# A nanobody against an archaeal cofactor biosynthesis domain

The target was a dinitrogenase iron-molybdenum cofactor biosynthesis domain-containing protein from a Micrarchaeota archaeon, possibly just one domain of it.

Target sequence: MIEEYSFGRIVISGKEYSNDVILIGGKVYPEWWRRKGHFLSREDLGPILKAQIRTLIIGKGYNSVMRIGEDVREYCREKGIELIELGSREAVEKVNELMWGKRHATKDDADSAKPAKGIAAGIHLTC

The binder was a nanobody, numbered here sequentially rather than by an antibody scheme.

Starting sequence: QVQLQESGGGLVQAGGSLRLSCAASGSISKFYQMDWDRQAPGKQRELVATIRFNGGTRYADSVKGRFTISRDNAKNTVYLQMNSLKPEDTAVYYCNAEVITASKKSEEYWGQGTQVTVSS

Computed backbone of the complex, before any changes:
Amino acid sequence: MIEEYSFGRIVISGKEYSNDVILIGGKVYPEWWRRKGHFLSREDLGPILKAQIRTLIIGKGYNSVMRIGEDVREYCREKGIELIELGSREAVEKVNELMWGKRHATKDDADSAKPAKGIAAGIHLTC
Amino acid sequence: QVQLQESGGGLVQAGGSLRLSCAASGSISKFYQMDWDRQAPGKQRELVATIRFNGGTRYADSVKGRFTISRDNAKNTVYLQMNSLKPEDTAVYYCNAEVITASKKSEEYWGQGTQVTVSS
């Protein structure tokens, strides 16, 4: 689960990341690189395009600078995916809620807490 | 408003080198990302190289190992060093900047382009 977030920094399951990330069912794909830093297009979804998900959470940056392309919105509509777009602080909270539940994010979730299936996220860490 | 001016293009023999410059004006302190793109006649514009404000760089596969993007903050200039040039590198080269404004919006600016011609 996501333990910390600040401008340009995120800690997930005890590991620190300094670049944007994708999360799919609890798996972290680091170094998420978009063609334009603050515009999300369908091709930038990367591994998300191959995943079977029902909910996609996009963290638009600490200052919510990132815009989401219409091709992403169309992709989500076509696939029946609920698109949730938030500033990245709120997106982190939403990811923990939907992917990990409200159970104890501390104490290793007692190894009984598995991430919810069908949830993916893309989190922009800076602007 | 940011204005971008490319320079350094020209005619060069295959195997040669050129260094392109993109001089920025205006509020360059908000420079988030710079790209070099190119467009050959009858082809779509393609990404060549990218540099972000944290210094991270990415290159098109066709130019890796031959081209290097860099910047000089004191001169408000971004460079593209092009080595081992091939006829296939012939194109108009454009610089592009992504700038985050004081109002926290992303804006994009383009230069007018500079011609690079590589003869065999």
């Amino acid at each position: 689960m996501i333990e910390e977030y600040s401008f340009g920094r995120i800690v997930i399951s005890g590991k620190e990341y300094s670049n944007d990330v994708i999360l799919i069912g609890g798996k972290v794909y680091p170094e998420w690189w978009r063609r334009k830093g603050h515009f999300l297009s369908r091709e930038d979804l990367g591994p998300i395009l191959k995943a079977q998900i029902r909910t996609l959470i996009i963290g638009k940056g600490y200052n919510s600078v990132m815009r989401i392309g219409e091709d992403v919105r169309e992709y989500c509509r076509e696939k029946g995916i609920e698109l949730i777009e938030l500033g990245s602080r709120e997106a982190v909270e939403k990811v923990n809620e939907l992917m990990w539940g409200k159970r104890h994010a501390t104490k290793d979730d007692a190894d009984s807490a598995k991430p919810a299936k069908g949830i993916a996220a893309g989190i922009h860490l800076t602007c | 408003q940011v204005q971008l001016q490319e320079s350094g293009g020209g005619l060069v023999q295959a195997g040669g080198s050129l260094r392109l410059s993109c001089a920025a004006s205006g509020s360059i302190s908000k420079f988030y990302q710079m790209d070099w793109d190119r467009q050959a006649p009858g082809k779509q514009r393609e990404l060549v190289a990218t540099i972000r404000f944290n210094g991270g760089t990415r290159y098109a596969d066709s130019v890796k190992g031959r081209f290097t993007i860099s910047r000089d903050n004191a001169k408000n200039t971004v460079y593209l060093q092009m080595n081992s040039l091939k006829p296939e590198d012939t194109a108009v080269y454009y610089c592009n900047a992504e700038v985050i404004t004081a109002s926290k919006k992303s804006e994009e600016y383009w230069g007018q382009g500079t011609q690079v011609t590589v003869s065999s």

The site lay in the target's loops, centred on Trp33, Arg34, Arg35, Lys36, Gly37 and His38, a stretch offering aromatic rings, positive charges and backbone groups. All structures and binding outcomes here were computed, not measured. Each round was compared with the parent sequence, the best design up to that point.

## Round 1: Gly56 to Arg

The binder's Gly56, in CDR2, only grazed target Trp33. Relative to the parent sequence, replacing it with Arg was predicted to favor complex formation. Arg56 lay against target Asn19 and Trp33 and formed a salt bridge with Glu31. Its long, positively tipped side chain probably covered surface that glycine could not reach. The replacement was kept.

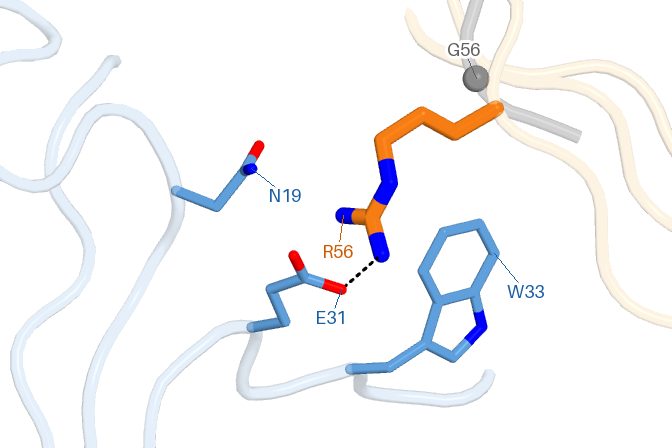
Binder Gly56 to Arg, with the old residue in gray, the new side chain in orange, and target Asn19, Glu31 and Trp33 in blue. Dashes in these pictures mark polar contacts in a single prediction; some don't hold up in repeat predictions, and the text doesn't count them.

## Round 2: Asn96 to Tyr and Ser106 to Ala

In the binder's CDR3, Asn96 hydrogen-bonded to target Lys36, while Ser106 brushed His38 and Val65. Together, the replacements probably left the binder holding the target more tightly in the model.

Tyr96 rested against target Lys36 and Ala106 against His38 and Phe39, and binder Glu98 and Glu108 also met Phe39. The extra packing may have outweighed the losses, which included binder Asp35's salt bridge to Lys36. Neither replacement could be credited alone, and both were carried forward.

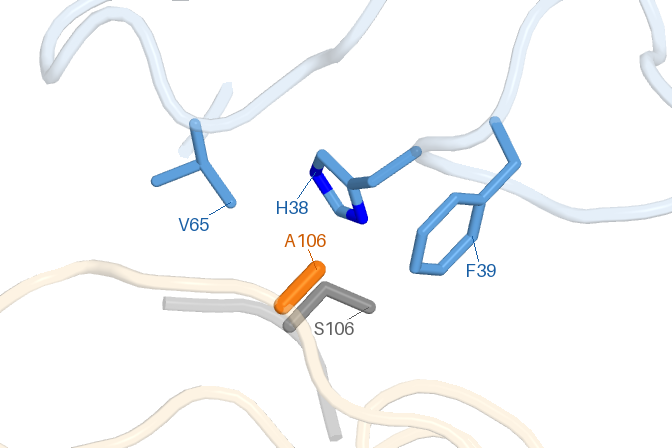
Binder Ser106 to Ala, with target His38, Phe39 and Val65.

## Round 3: Asn54 to Asp

The binder's Asn54, in CDR2, had no consistent contact with the target. With Asp there, the binder was predicted to bind more strongly than the parent sequence. Asp54 only skimmed target Asn19, so the contacts did not explain the gain. The replacement joined the parent sequence.

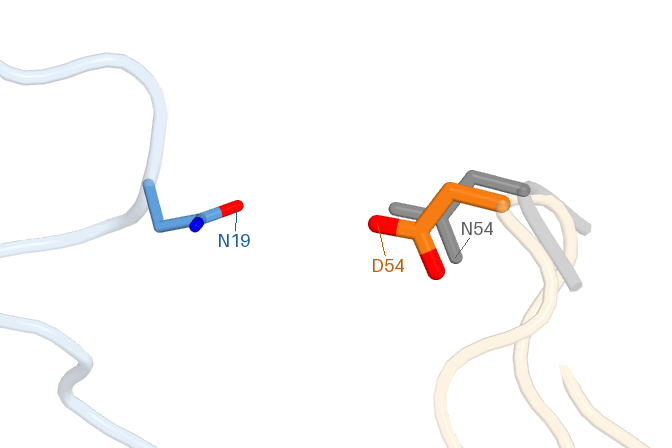
Binder Asn54 to Asp, with target Asn19.

## Round 4: Tyr32 to Asp

The binder's Tyr32, in CDR1, lay against target Gly37 and His38. Asp here gave what was likely a far poorer binder by prediction, and was dropped. It hydrogen-bonded to His38, but binder Glu98 lost its bonds to the backbone of Gly37 and His38. The tyrosine ring may have supported that arrangement in a way a small carboxylate could not.

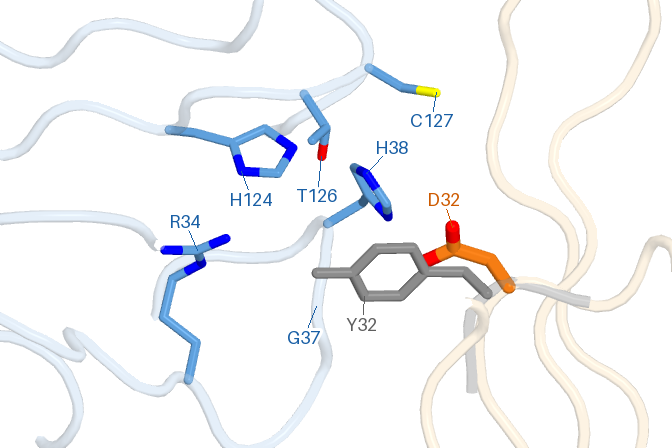
Binder Tyr32 to Asp, with target residues including Gly37 and His38.

## Round 5: Tyr96 to Arg and Glu98 to Leu

The binder's Tyr96 leaned on target Lys36. Glu98 hydrogen-bonded to the backbone of Gly37 and His38 and to the His38 side chain, and also touched Phe39. In the model, the pair seemed to strongly disfavor complex formation, and neither was kept.

The nanobody docked differently, with Leu98 against target Cys127 and Arg96 just reaching Lys36 and His38. Leucine's side chain cannot hydrogen-bond, and arginine brought positive charge toward a lysine, so either could have contributed.

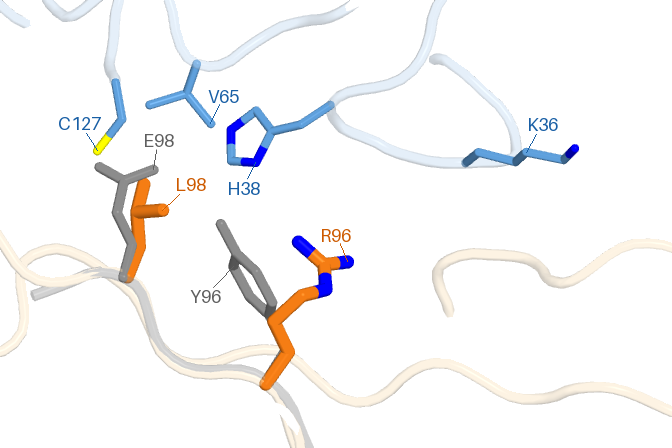
Binder Tyr96 to Arg and Glu98 to Leu, with the old binder laid onto the new pose, and target Lys36, His38, Val65 and Cys127.

## Round 6: Arg52 to Thr

The binder's Arg52, in CDR2, rested on target Trp33 and hydrogen-bonded to the backbone of Arg34. Thr was expected to leave the binder attached less tightly, and the parent sequence stood. Thr52, presumably too short, made no lasting target contact. Binder Arg56 also left Trp33, and a new contact from framework Leu47 to that ring evidently did not compensate.

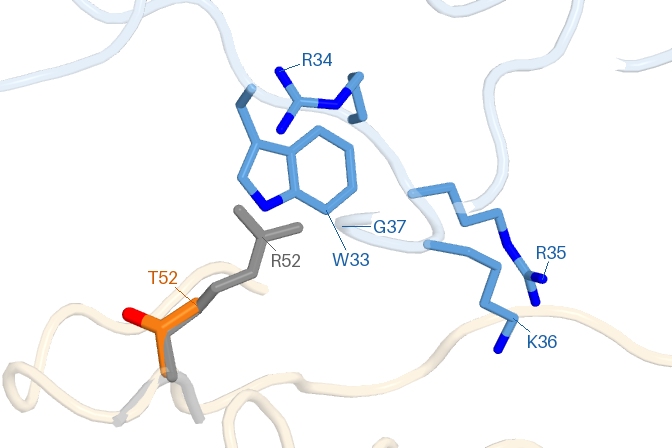
Binder Arg52 to Thr, with target Trp33 through Gly37.

## Round 7: Glu98 to Ser

The binder's Glu98, hydrogen-bonded to target Gly37 and His38, was now changed by itself. The Ser variant was predicted to bind far more weakly than the parent sequence and was discarded.

Ser98 made no stable contact, binder Ala106 came away from His38 and Phe39, and binder Glu108 lost its salt bridge to Lys36. Glutamate's reach and its ability to accept hydrogen bonds probably anchored this part of CDR3.

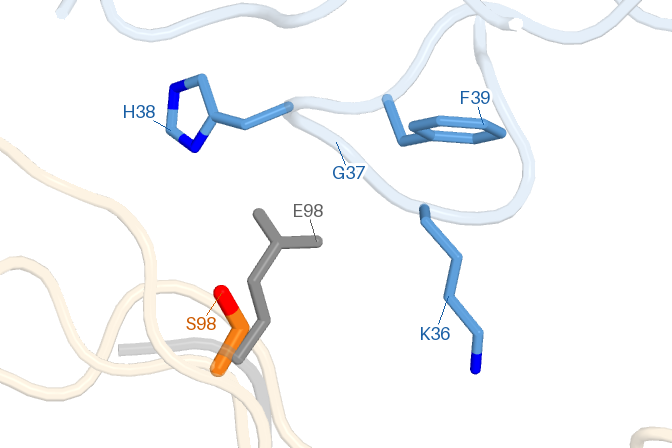
Binder Glu98 to Ser, with target Lys36, Gly37, His38 and Phe39.

## Round 8: Arg52 to Met

Here methionine replaced the binder arginine that engaged target Trp33 and the Arg34 backbone. The result was a predicted poorer binder, which was not retained. Met52 made only glancing contact with Trp33, and binder Leu47 again met the ring as Arg56 left it. Length alone seemed insufficient without the guanidinium group, which can both lie over a ring and donate hydrogen bonds.

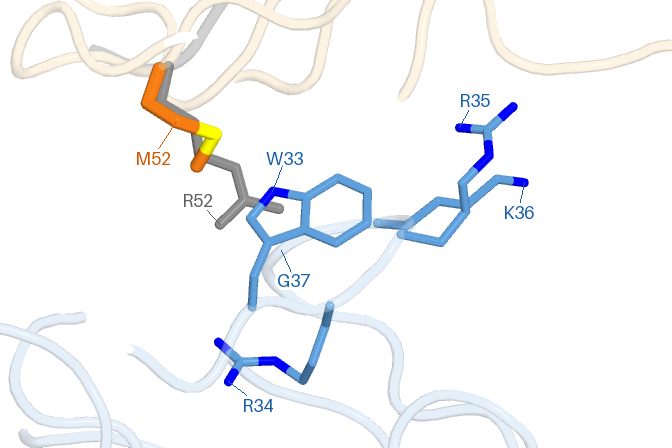
Binder Arg52 to Met, with target Trp33 through Gly37.

## Round 9: Tyr32 to Arg

The binder's Tyr32, seated against target Gly37 and His38, became arginine. This was predicted to disfavor complex formation sharply, so tyrosine stayed. The variant could not be placed reliably on the target, leaving no contacts to interpret. Losing the ring and adding positive charge near a basic loop were both plausible causes.

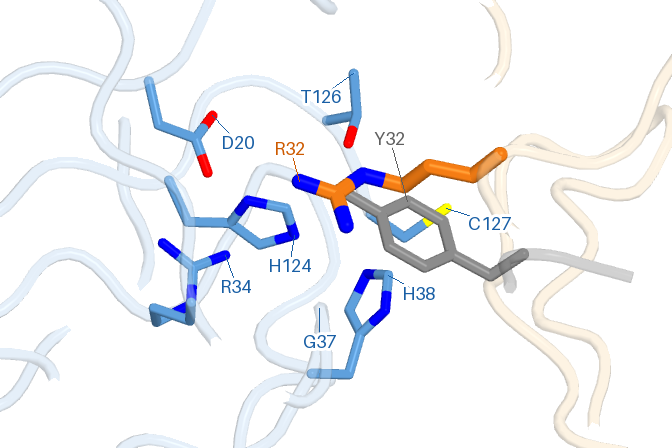
Binder Tyr32 to Arg, with target residues including Arg34, Gly37 and His38.

## Round 10: Tyr32 to Val

Valine was next to replace the binder's ring beside target Gly37 and His38. It probably left the binder holding far less tightly in the model, and was set aside.

Val32 still met His38 but not Gly37, while binder Ile100 and Lys104 lost target Val65 and Asn63, respectively. With Asp, Arg and Val all faring badly, the broad aromatic face seemed to matter more than charge or hydrophobicity alone.

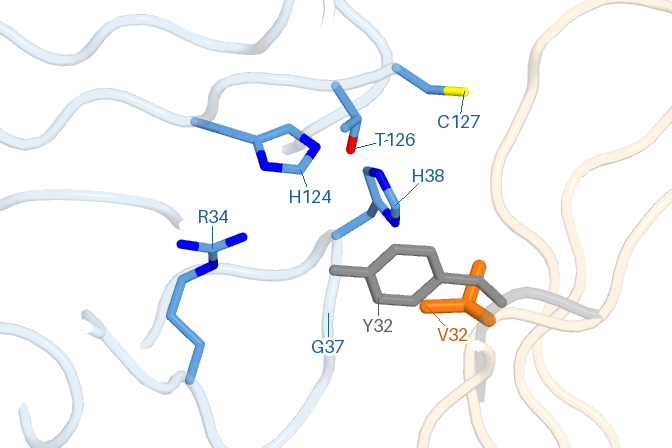
Binder Tyr32 to Val, with target residues including Gly37 and His38.

## Round 11: Thr50 to Ile and Asp54 to Gly

In the binder's CDR2, Thr50 touched target Trp33 in this parent model, and Asp54 skimmed Asn19. The double variant was computed to bind more weakly and was dropped. Ile50 still met Trp33, whereas Gly54 had no persistent contact. Removing Asp54 may have undone its earlier benefit, but these small changes did not show which replacement was responsible.

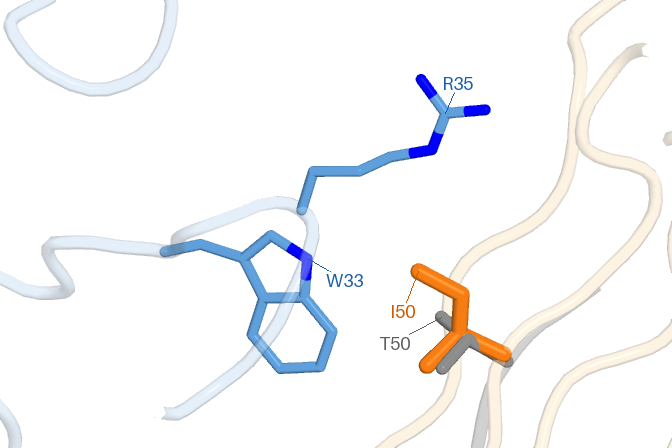
Binder Thr50 to Ile, with target Trp33 and Arg35.

## Round 12: Arg56 to Tyr and Glu108 to Asp

The binder's Arg56 lay against target Asn19 and Trp33 and paired with Glu31. Glu108, in CDR3, paired with Lys36 and touched Phe39. The two replacements gave a likely far poorer binder in the prediction, and the parent sequence was unchanged.

Tyr56 merely brushed Glu31 and Trp33, while Asp108 kept the salt bridge but lost the packing. Binder Arg52 and Tyr96 also lost their contacts with Trp33 and Lys36, respectively. Both the missing charge and the shortened acid may have mattered.

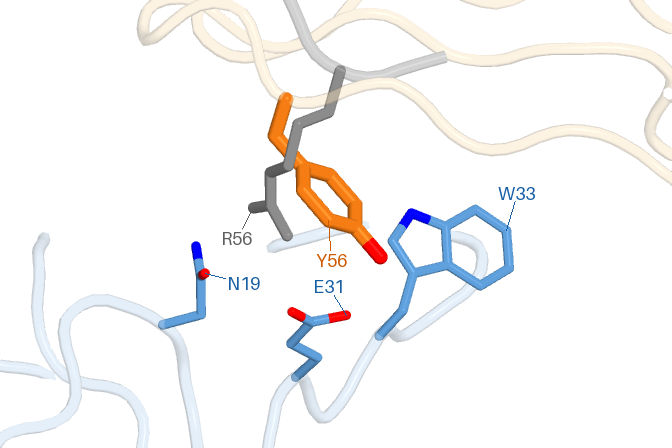
Binder Arg56 to Tyr, with target Asn19, Glu31 and Trp33.

## Round 13: Arg56 to Asn

The binder's Arg56, which spanned target Asn19, Glu31 and Trp33, was replaced on its own. Asn was predicted to disfavor complex formation and was not kept. It made no sustained target contact. As with glycine and tyrosine, it lacked the combination of reach and positive charge that apparently suited this patch.

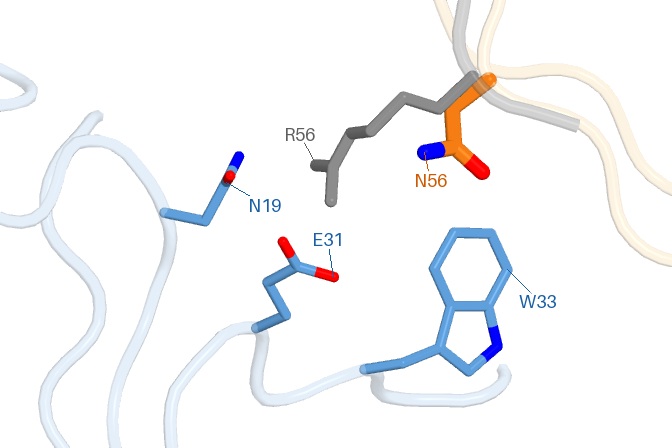
Binder Arg56 to Asn, with target Asn19, Glu31 and Trp33.

## Round 14: Asp35 to Asn and Ala106 to Val

The binder's Asp35, in CDR1, formed a salt bridge with target Arg35, and Ala106 sat against His38 and Phe39. The pair was expected to loosen binding greatly, and both were discarded.

Asn35 hydrogen-bonded to the Arg35 backbone instead, and Val106 retained only His38. Binder Arg52 lost its backbone bond and sat near the like charge of target Arg34. Neutralizing the acid or crowding CDR3 with a branched side chain could each have shifted the fit.

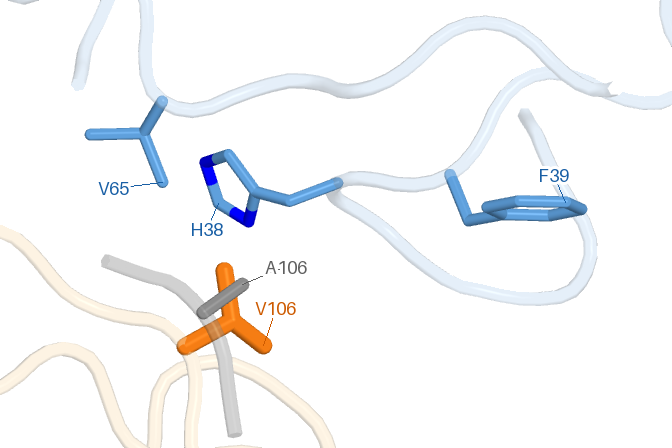
Binder Ala106 to Val, with target His38, Phe39 and Val65.

## Round 15: Arg52 to Glu and Glu108 to Gln

The binder's Arg52 engaged target Trp33 and the Arg34 backbone, while Glu108 engaged Lys36 and Phe39. This variant was predicted to bind far more weakly than the parent sequence and went no further.

Glu52 scarcely reached Trp33, Gln108 had no steady partner, and binder Arg56 lost Glu31 and Trp33. Binder Asp35 regained its salt bridge to Lys36, but weakening both CDR2 and CDR3 contacts probably cost much more.

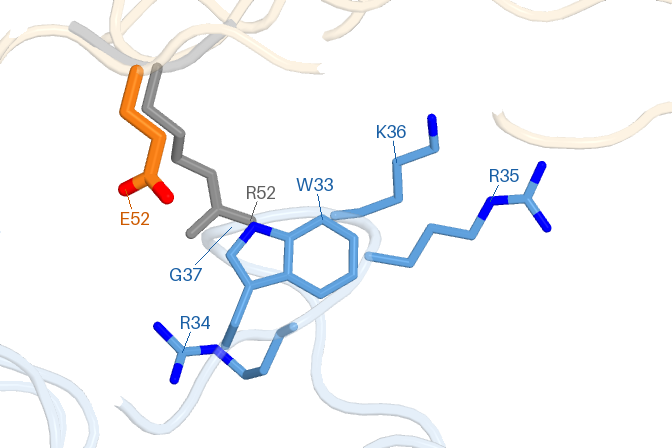
Binder Arg52 to Glu, with target Trp33 through Gly37.

## Round 16: Arg52 to Ile

Isoleucine took the place of the binder's Arg52 beside target Trp33 and Arg34. It was likely a poorer binder in the model, so arginine remained. Ile52 held no regular contact, and binder Arg56 lost Glu31 and Trp33. Every variant at position 52 had separated Arg56 from Trp33, suggesting that Arg52 also helped position its neighbor.

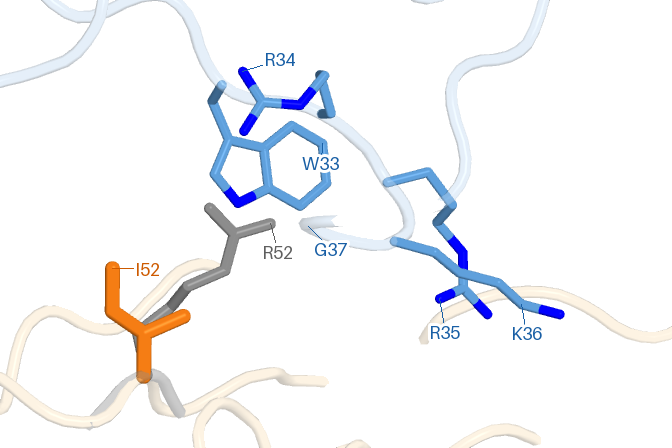
Binder Arg52 to Ile, with target Trp33 through Gly37.

## The best design

The best design came from round 3 and carried Asn54 to Asp, Gly56 to Arg, Asn96 to Tyr and Ser106 to Ala. It was predicted to bind far better than the start, with a confidently modelled interface.

Final sequence: QVQLQESGGGLVQAGGSLRLSCAASGSISKFYQMDWDRQAPGKQRELVATIRFDGRTRYADSVKGRFTISRDNAKNTVYLQMNSLKPEDTAVYYCYAEVITASKKAEEYWGQGTQVTVSS

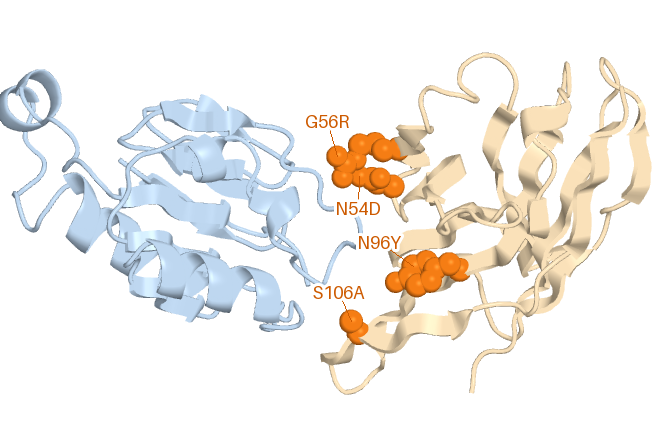
The final complex, with the target in pale blue, the binder in pale orange, and side chains that differ from the start as orange spheres.

## What this target wants from a binder

The predictions favored an aromatic ring at binder position 32 and glutamate at 98, both gripping target Gly37 and His38. Single replacements at these positions caused the largest predicted losses of any made alone. Around target Trp33, they favored arginine at binder positions 52 and 56, the first bonding to the Arg34 backbone and the second pairing with Glu31.

Binder acids at 35 and 108 faced target Arg35 and Lys36, while Tyr96 and a small Ala106 supplied packing, though all four were tested only in pairs. Asp54 was favored without a clear structural reason.

The predictions argued against losing the ring at 32, shortening Glu98, or trading either arginine for a shorter or uncharged side chain. Such changes often disturbed neighboring contacts along with their own.